The target is a DNA-binding protein from Enterobacteriaceae.

Target sequence: MMHKSQDIGRIPEIISDLAYHAAQVLIESMNVDSASAKNVGHAIADRMMRNWGGQSIYFPKGISGRASDRDYQIYSECNGRNYAELAKKYNLTLQWIYKIVKRVHTEKQQKQRML

Starting minibinder sequence: SRSLSAREARRALREAARRRDRSPVLKRVDEGLVAFFVYDRRSGYFAALYIDLDRGFFEWRISRDEEEVVRFVLRAQ

The two are predicted to dock like this:
Amino acid sequence: MMHKSQDIGRIPEIISDLAYHAAQVLIESMNVDSASAKNVGHAIADRMMRNWGGQSIYFPKGISGRASDRDYQIYSECNGRNYAELAKKYNLTLQWIYKIVKRVHTEKQQKQRML
Amino acid sequence: SRSLSAREARRALREAARRRDRSPVLKRVDEGLVAFFVYDRRSGYFAALYIDLDRGFFEWRISRDEEEVVRFVLRAQ
């Protein structure tokens, strides 16, 4: 039986579908602009196509740094009493704000010990 | 909470396997941790994509062995 383009594109189609949904999650969950999220989705697809079995890849520095920059900004604005205001400002849950502040604090303490 | 158990991962993969259009099953572990599950009937491949938005990385596994994908998701968390 002759298979159509579906056979040729089966694994690439799986990868494309996953990359597309990943881009939508970046837009929805991390406030990544649409163009950047699509570029990351394409990078995810490209890396997955190069190694179908699996791999662990960090996001491009711009995306990772943007999330990190936001996290440090939230930390710098935190005064120990304004968690609810930060949650509203950044459109995150209160628990998420606590997690961010704790993670950045730990990171700054670890860097200080190394210096 | 924010972890995906082996039972939940298997359920997600089996839900994906019942879909005719290969659409992903999405499991939002928390606001920064998501997993996507897919099954392709013609090739027999399961796929999972795990995204850690906090740490800024992603991982994936594509395999015909459902349990290999389950173990991957557990390890990635």
């Amino acid at each position: 039986m002759m298979h159509k383009s579906q056979d040729i594109g089966r694994i690439p189609e799986i990868i494309s579908d996953l990359a597309y949904h990943a881009a939508q999650v970046l837009i929805e969950s991390m406030n990544v602009d649409s163009a950047s999220a699509k570029n990351v989705g394409h990078a995810i697809a490209d890396r997955m196509m190069r190694n179908w079995g699996g791999q662990s890849i960090y996001f491009p520095k711009g995306i990772s740094g943007r999330a990190s920059d936001r996290d440090y900004q939230i930390y710098s604005e935190c005064n120990g009493r304004n968690y609810a205001e930060l949650a509203k400002k950044y459109n995150l849950t209160l628990q998420w704000i606590y997690k961010i502040v704790k993670r950045v604090h730990t990171e700054k303490q670890q860097k200080q010990r190394m210096l | 909470s924010r972890s995906l158990s082996a039972r939940e991962a298997r359920r997600a993969l089996r839900e994906a396997a019942r879909r005719r259009d290969r659409s992903p099953v999405l499991k939002r572990v928390d606001e920064g941790l998501v997993a996507f599950f897919v099954y392709d009937r013609r090739s027999g491949y399961f796929a999972a994509l795990y995204i850690d938005l906090d740490r800024g990385f992603f991982e994936w596994r594509i395999s015909r062995d459902e349990e290999e994908v389950v173990r991957f998701v557990l390890r990635a968390q």

All structures and binding outcomes here are computed predictions, not laboratory measurements.

## Candidate 1: positions 61 and 62

The starting binder, our first incumbent, receives tyrosine in place of Arg61 and glutamine in place of Ile62. On its fourth strand, Arg61 hydrogen-bonds to the backbone of target Gly53, and Ile62 rests against target Ile15, Met48 and Trp52. Given both changes, the candidate is expected to fall far short of the incumbent in binding.

No reliable bound arrangement emerges. Polar glutamine may suit that hydrophobic patch poorly, but neither change is tested alone.

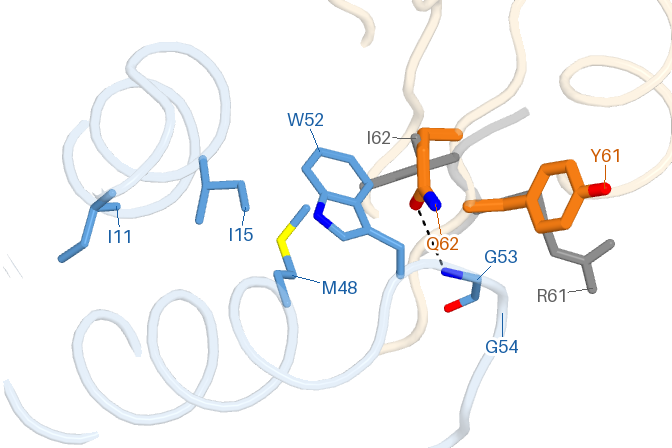
Tyrosine in place of Arg61 and glutamine in place of Ile62, with old side chains gray, new ones orange, and target residues including Ile15, Met48, Trp52 and Gly53 blue. Only one of the repeated predictions is pictured each time, with dashes for its possible hydrogen bonds; the discussion ignores those that don't recur across predictions.

## Candidate 2: position 26

Valine goes in place of Leu26, a first-strand binder residue with no persistent target contact. Predicted recognition of the target is far better, and this candidate becomes the incumbent.

Val26 meets target Val25, while binder Glu31 leaves target Trp96. Valine favors strands, so it may steady this one while adding hydrophobic contact.

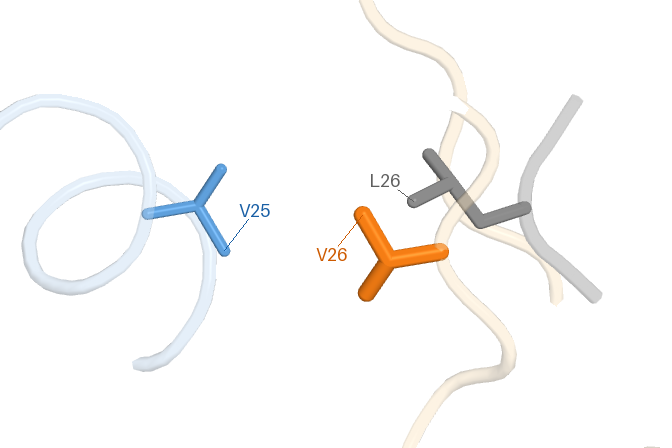
Valine in place of Leu26, with target Val25.

## Candidate 3: positions 45 and 59

The binder takes methionine in place of Tyr45, which touches target Ile11, and asparagine in place of Glu59, which touches target Gln55 and hydrogen-bonds to Ser56. This candidate is predicted to bind far less tightly than the incumbent.

Met45 shifts to target Asp7 and Ile14. Asn59 keeps the old contacts and adds a bond to target Gln55's backbone, but binder Trp60 loses its own backbone bond there, and binder Ile62 leaves target Trp52. Either change could be unsettling the strand.

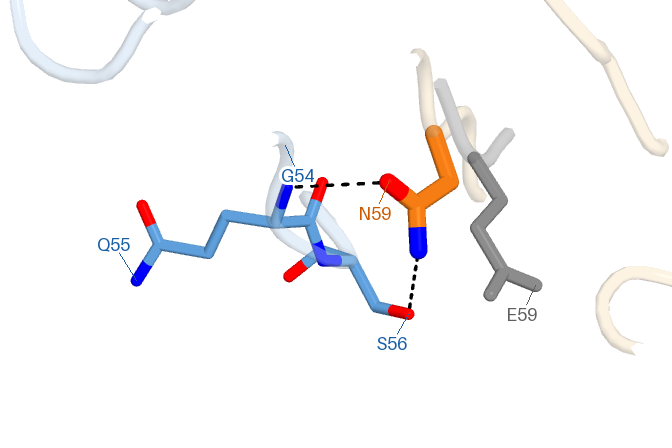
Asparagine in place of Glu59, with target Gln55 and Ser56.

## Candidate 4: position 24

Asparagine goes in place of Pro24, a binder loop residue lying against target His21. Relative to the incumbent, this makes a poorer predicted binder.

Asn24 finds no lasting partner, and contacts rearrange: binder Phe36 gains target His21, for example, while binder Val26 loses target Val25. Proline's rigid ring may hold the loop in shape.

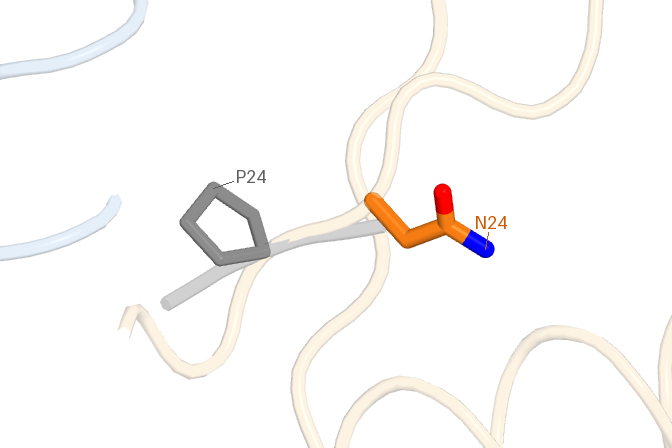
Asparagine in place of Pro24, with the old binder overlaid on the new pose and no target residue near enough to draw.

## Candidate 5: position 57

Isoleucine goes in place of binder Phe57, which leans on target Tyr58. Set against the incumbent, the candidate is modelled as a roughly equivalent binder, and is not kept.

The new side chain touches target Ile57 and Tyr58, suggesting that an aromatic ring is dispensable here.

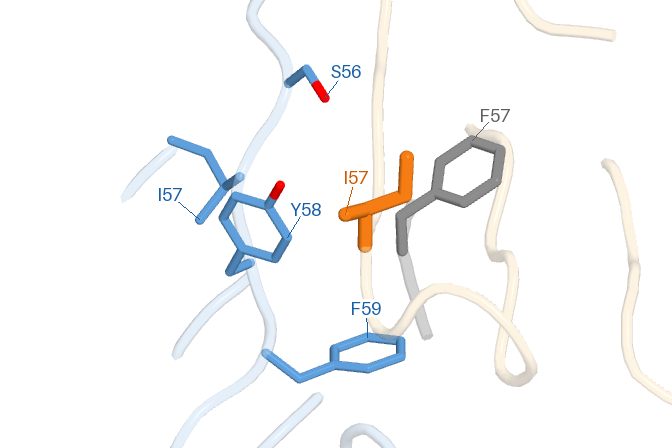
Isoleucine in place of Phe57, with target Ile57 and Tyr58.

## Candidate 6: position 57

Histidine now goes in place of binder Phe57, the neighbor of target Tyr58. Given this change, the candidate is expected to roughly equal the incumbent in binding, so Phe57 stays.

His57 also touches target Tyr58, a contact that apparently tolerates a more polar ring.

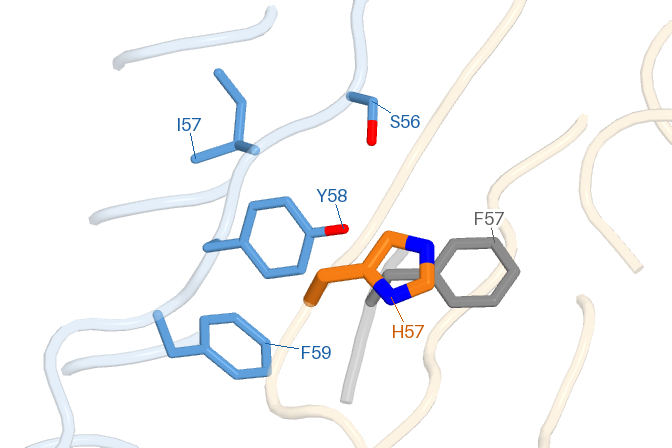
Histidine in place of Phe57, with target Ile57 and Tyr58.

## Candidate 7: positions 30 and 62

The binder takes serine in place of Asp30, which has no regular target partner, and methionine in place of Ile62, which touches target Ile15, Met48 and Trp52. Predicted recognition is poorer than the incumbent's.

Ser30 remains unengaged. Met62 adds target Ile11 and moves its backbone bond from target Gly53 to Trp52, while binder Asp40 and Ser43 lose their packing against target Arg10. Flexible methionine may fit less snugly, though the serine could also contribute.

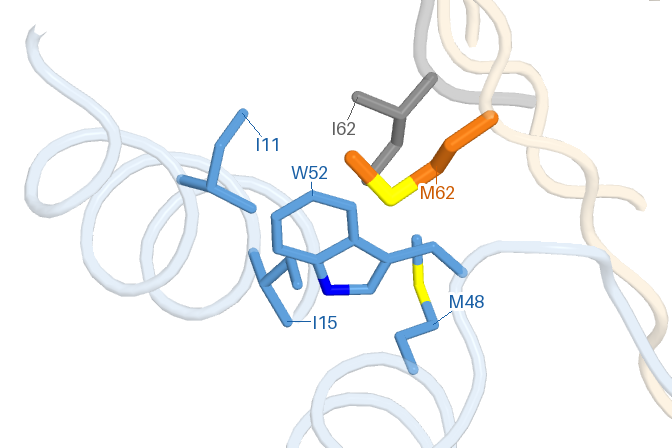
Methionine in place of Ile62, with target Ile11, Ile15, Met48 and Trp52.

## Candidate 8: position 60

Aspartate goes in place of binder Trp60, which spans target Arg47, Met48, Asn51, Gly54, Gln55 and Ile57. By prediction, the candidate should bind far less tightly than the incumbent.

Asp60 forms hydrogen bonds with the target backbone at Gly53 and Gly54, but retains packing only with Met48. A small, charged side chain probably cannot replace tryptophan's broad nonpolar surface.

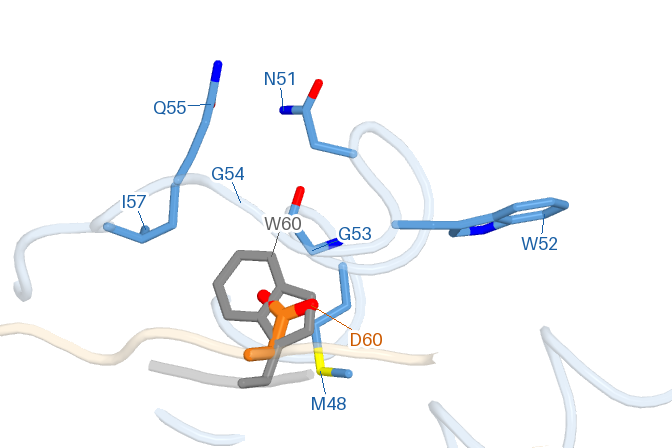
Aspartate in place of Trp60, with target Met48, Asn51, Gly53 and Gly54.

## Candidate 9: position 61

Lysine goes in place of binder Arg61, which hydrogen-bonds to target Gly53's backbone. Relative to the incumbent, this makes a comparable predicted binder, and Arg61 stays.

Lys61 preserves that bond, so another long, positive side chain seems sufficient.

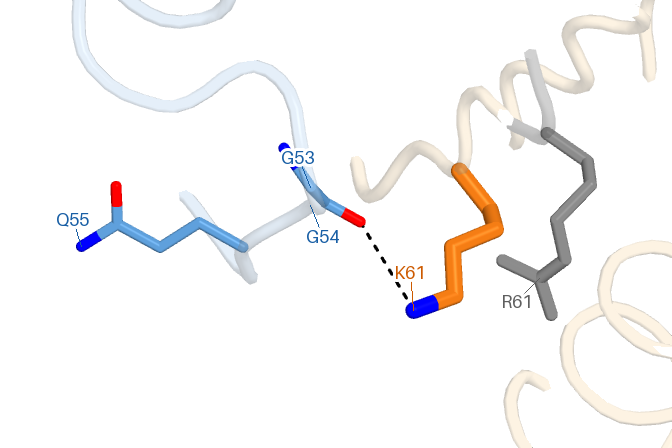
Lysine in place of Arg61, with target Gly53, Gly54 and Gln55.

## Candidate 10: position 61

Glycine goes in place of binder Arg61, the partner of target Gly53. Set against the incumbent, the candidate is computed to be a weaker binder.

Gly61 holds no consistent contact, and binder Trp60 loses its backbone bond to target Gln55. Glycine gives up the side-chain bond and probably loosens the strand.

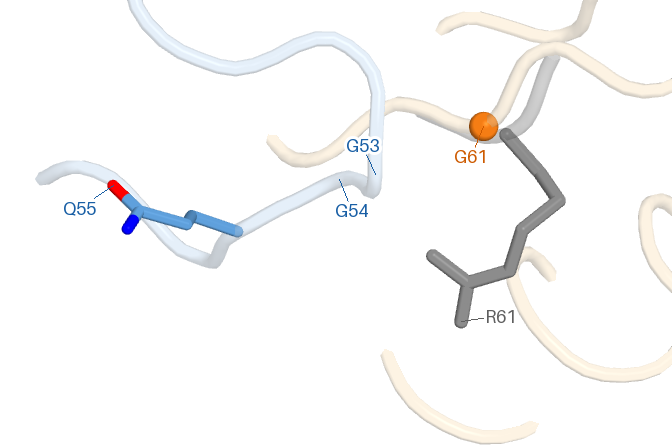
Glycine in place of Arg61, with target Gly53, Gly54 and Gln55.

## Candidate 11: position 22

Histidine goes in place of Arg22, a binder loop residue that forms salt bridges with target Glu13 and Asp17 and lies near target Arg10. Given this change, the candidate is expected to surpass the incumbent in binding, and it takes over.

His22 hydrogen-bonds to target Arg10 and nestles against it and Ile14. Relief of repulsion between the arginines may outweigh the lost salt bridges.

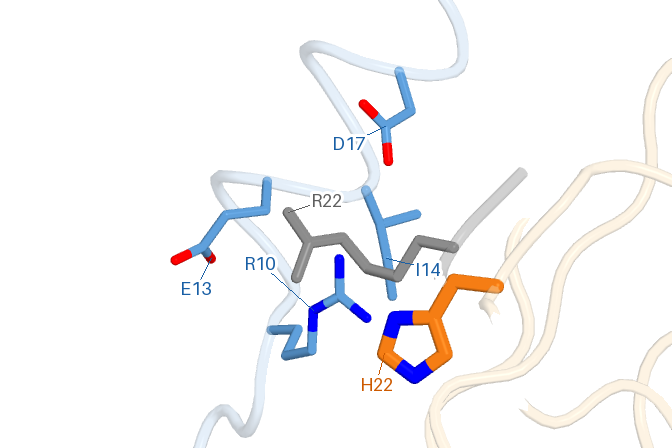
Histidine in place of Arg22, with target Arg10, Glu13, Ile14 and Asp17.

## Candidate 12: position 24

Tyrosine goes in place of binder Pro24, which now touches target Leu18 and His21. Modelled recognition is poorer than the incumbent's.

Tyr24 touches and hydrogen-bonds to target His21 but misses Leu18. Together with the asparagine result, this suggests that proline's shape matters more than simply reaching that histidine.

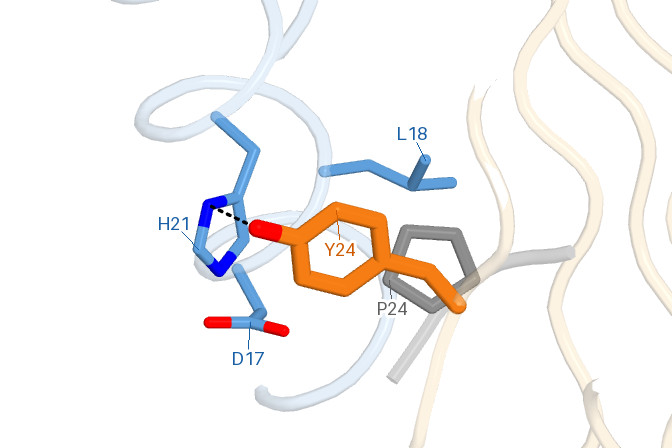
Tyrosine in place of Pro24, with target Asp17, Leu18 and His21.

## Candidate 13: positions 33 and 59

The binder takes alanine in place of Leu33, which grazes target Met30, and threonine in place of Glu59, which touches target Gln55 and Ser56. This candidate is predicted to bind more tightly than the incumbent, and both changes carry forward.

Ala33 remains peripheral. Thr59 hydrogen-bonds to target Gln55's backbone, and binder Arg64 gains a bond to target Asp7's. Threonine's strand preference may help, since asparagine makes a similar bond in a far poorer candidate, but neither change can be credited separately.

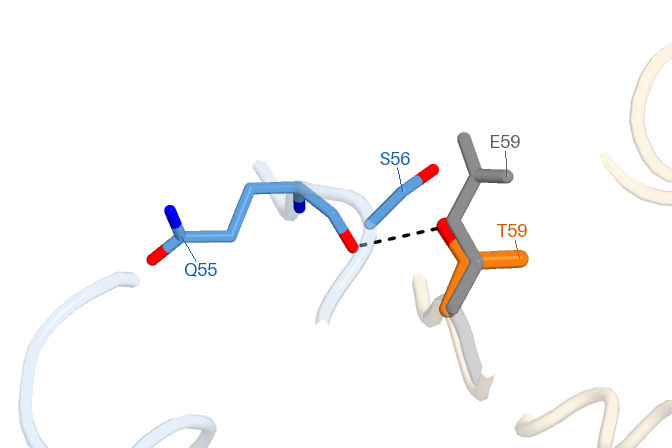
Threonine in place of Glu59, with target Gln55 and Ser56.

## Candidate 14: position 64

Glutamate goes in place of Arg64, the binder loop residue bonded to target Asp7's backbone. Relative to the incumbent, the change leaves predicted binding about the same and is not kept.

Glu64 hydrogen-bonds to target Gln6 instead, so this position appears to accept either charge.

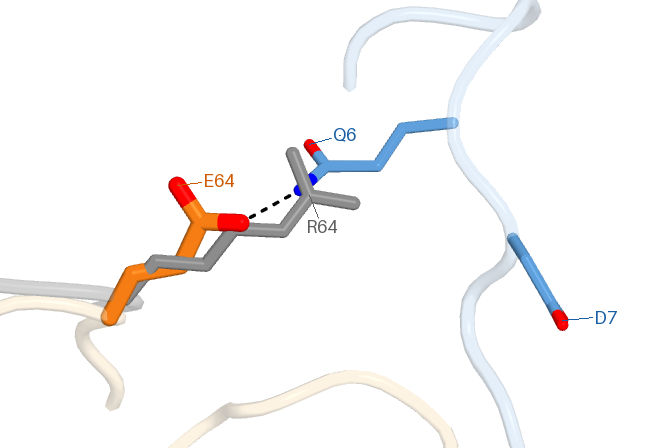
Glutamate in place of Arg64, with target Gln6 and Asp7.

## Candidate 15: position 58

Isoleucine goes in place of binder Phe58, which sits among target Ala43, Ile44, Ile57 and Phe59. Set against the incumbent, the candidate is a weaker predicted binder.

Ile58 keeps the backbone bond to target Ile57, but its packing shrinks to target Ile44 and Phe59. It probably underfills this hydrophobic pocket.

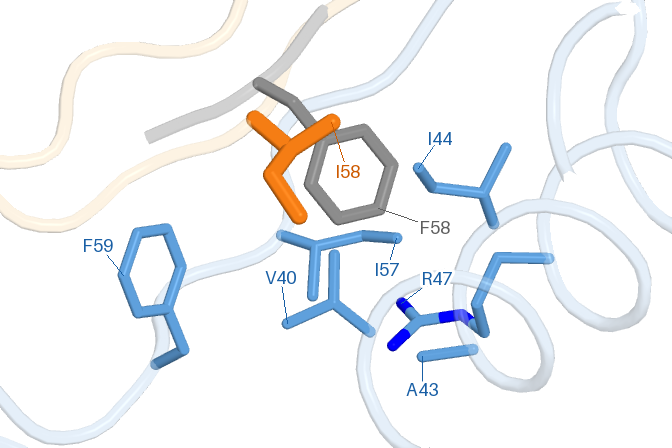
Isoleucine in place of Phe58, with target Ala43, Ile44, Ile57 and Phe59.

## Candidate 16: positions 22 and 51

The binder takes asparagine in place of His22, which touches target Ile14, and serine in place of third-strand Ile51, which touches target Leu26 and Phe59. Given both changes, expected binding falls far short of the incumbent's.

The binder cannot be placed with confidence. Small, polar serine plausibly leaves a gap in the hydrophobic interface, although the asparagine may share responsibility.

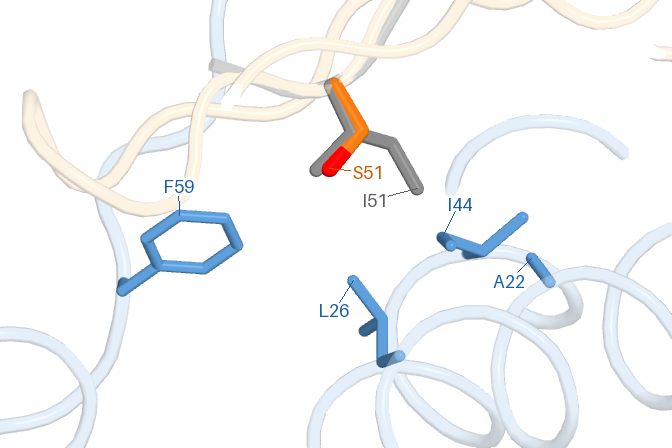
Serine in place of Ile51, overlaid on the earlier design's pose, with target Ala22, Leu26, Ile44 and Phe59.

## What the predictions favor

Candidate 13 is the best overall, with a confidently modelled interface and far better predicted binding than the start. It carries His22, Val26, Ala33 and Thr59.

Final sequence: SRSLSAREARRALREAARRRDHSPVVKRVDEGAVAFFVYDRRSGYFAALYIDLDRGFFTWRISRDEEEVVRFVLRAQ

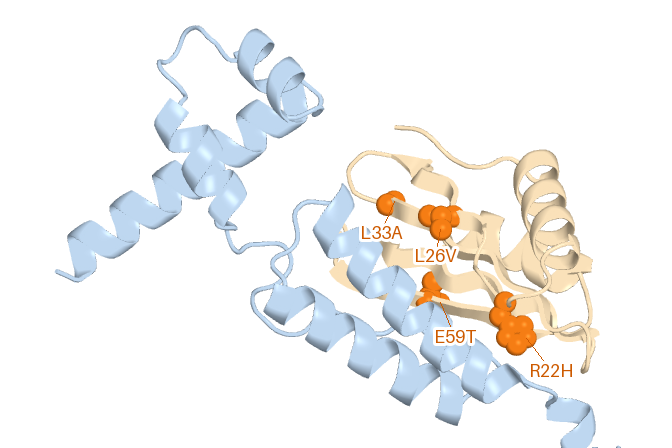
The final complex, with the target pale blue, the binder pale orange and side chains that differ from the start as orange spheres.

The predictions favor a binder strand that hydrogen-bonds along the target backbone between Trp52 and Phe59. On the binder, that means large aromatics at 58 and 60, hydrophobic isoleucine at 62 and a long hydrogen-bond donor at 61. Binder Phe36, Tyr45, Leu49, Ile51 and Leu53 cover adjoining hydrophobic surface, though positions 45, 51 and 62 are tested only in paired changes, and 36, 49 and 53 not at all.

Also favored in the binder are histidine at 22, proline at 24, valine at 26, and alanine at 33 together with threonine at 59. Positions 57 and 64 look tolerant. The predictions argue against shrinking the aromatics at 58 and 60, putting glycine at 61, replacing Pro24 and, more tentatively, placing positive charge at 22 or polar side chains at 51 and 62.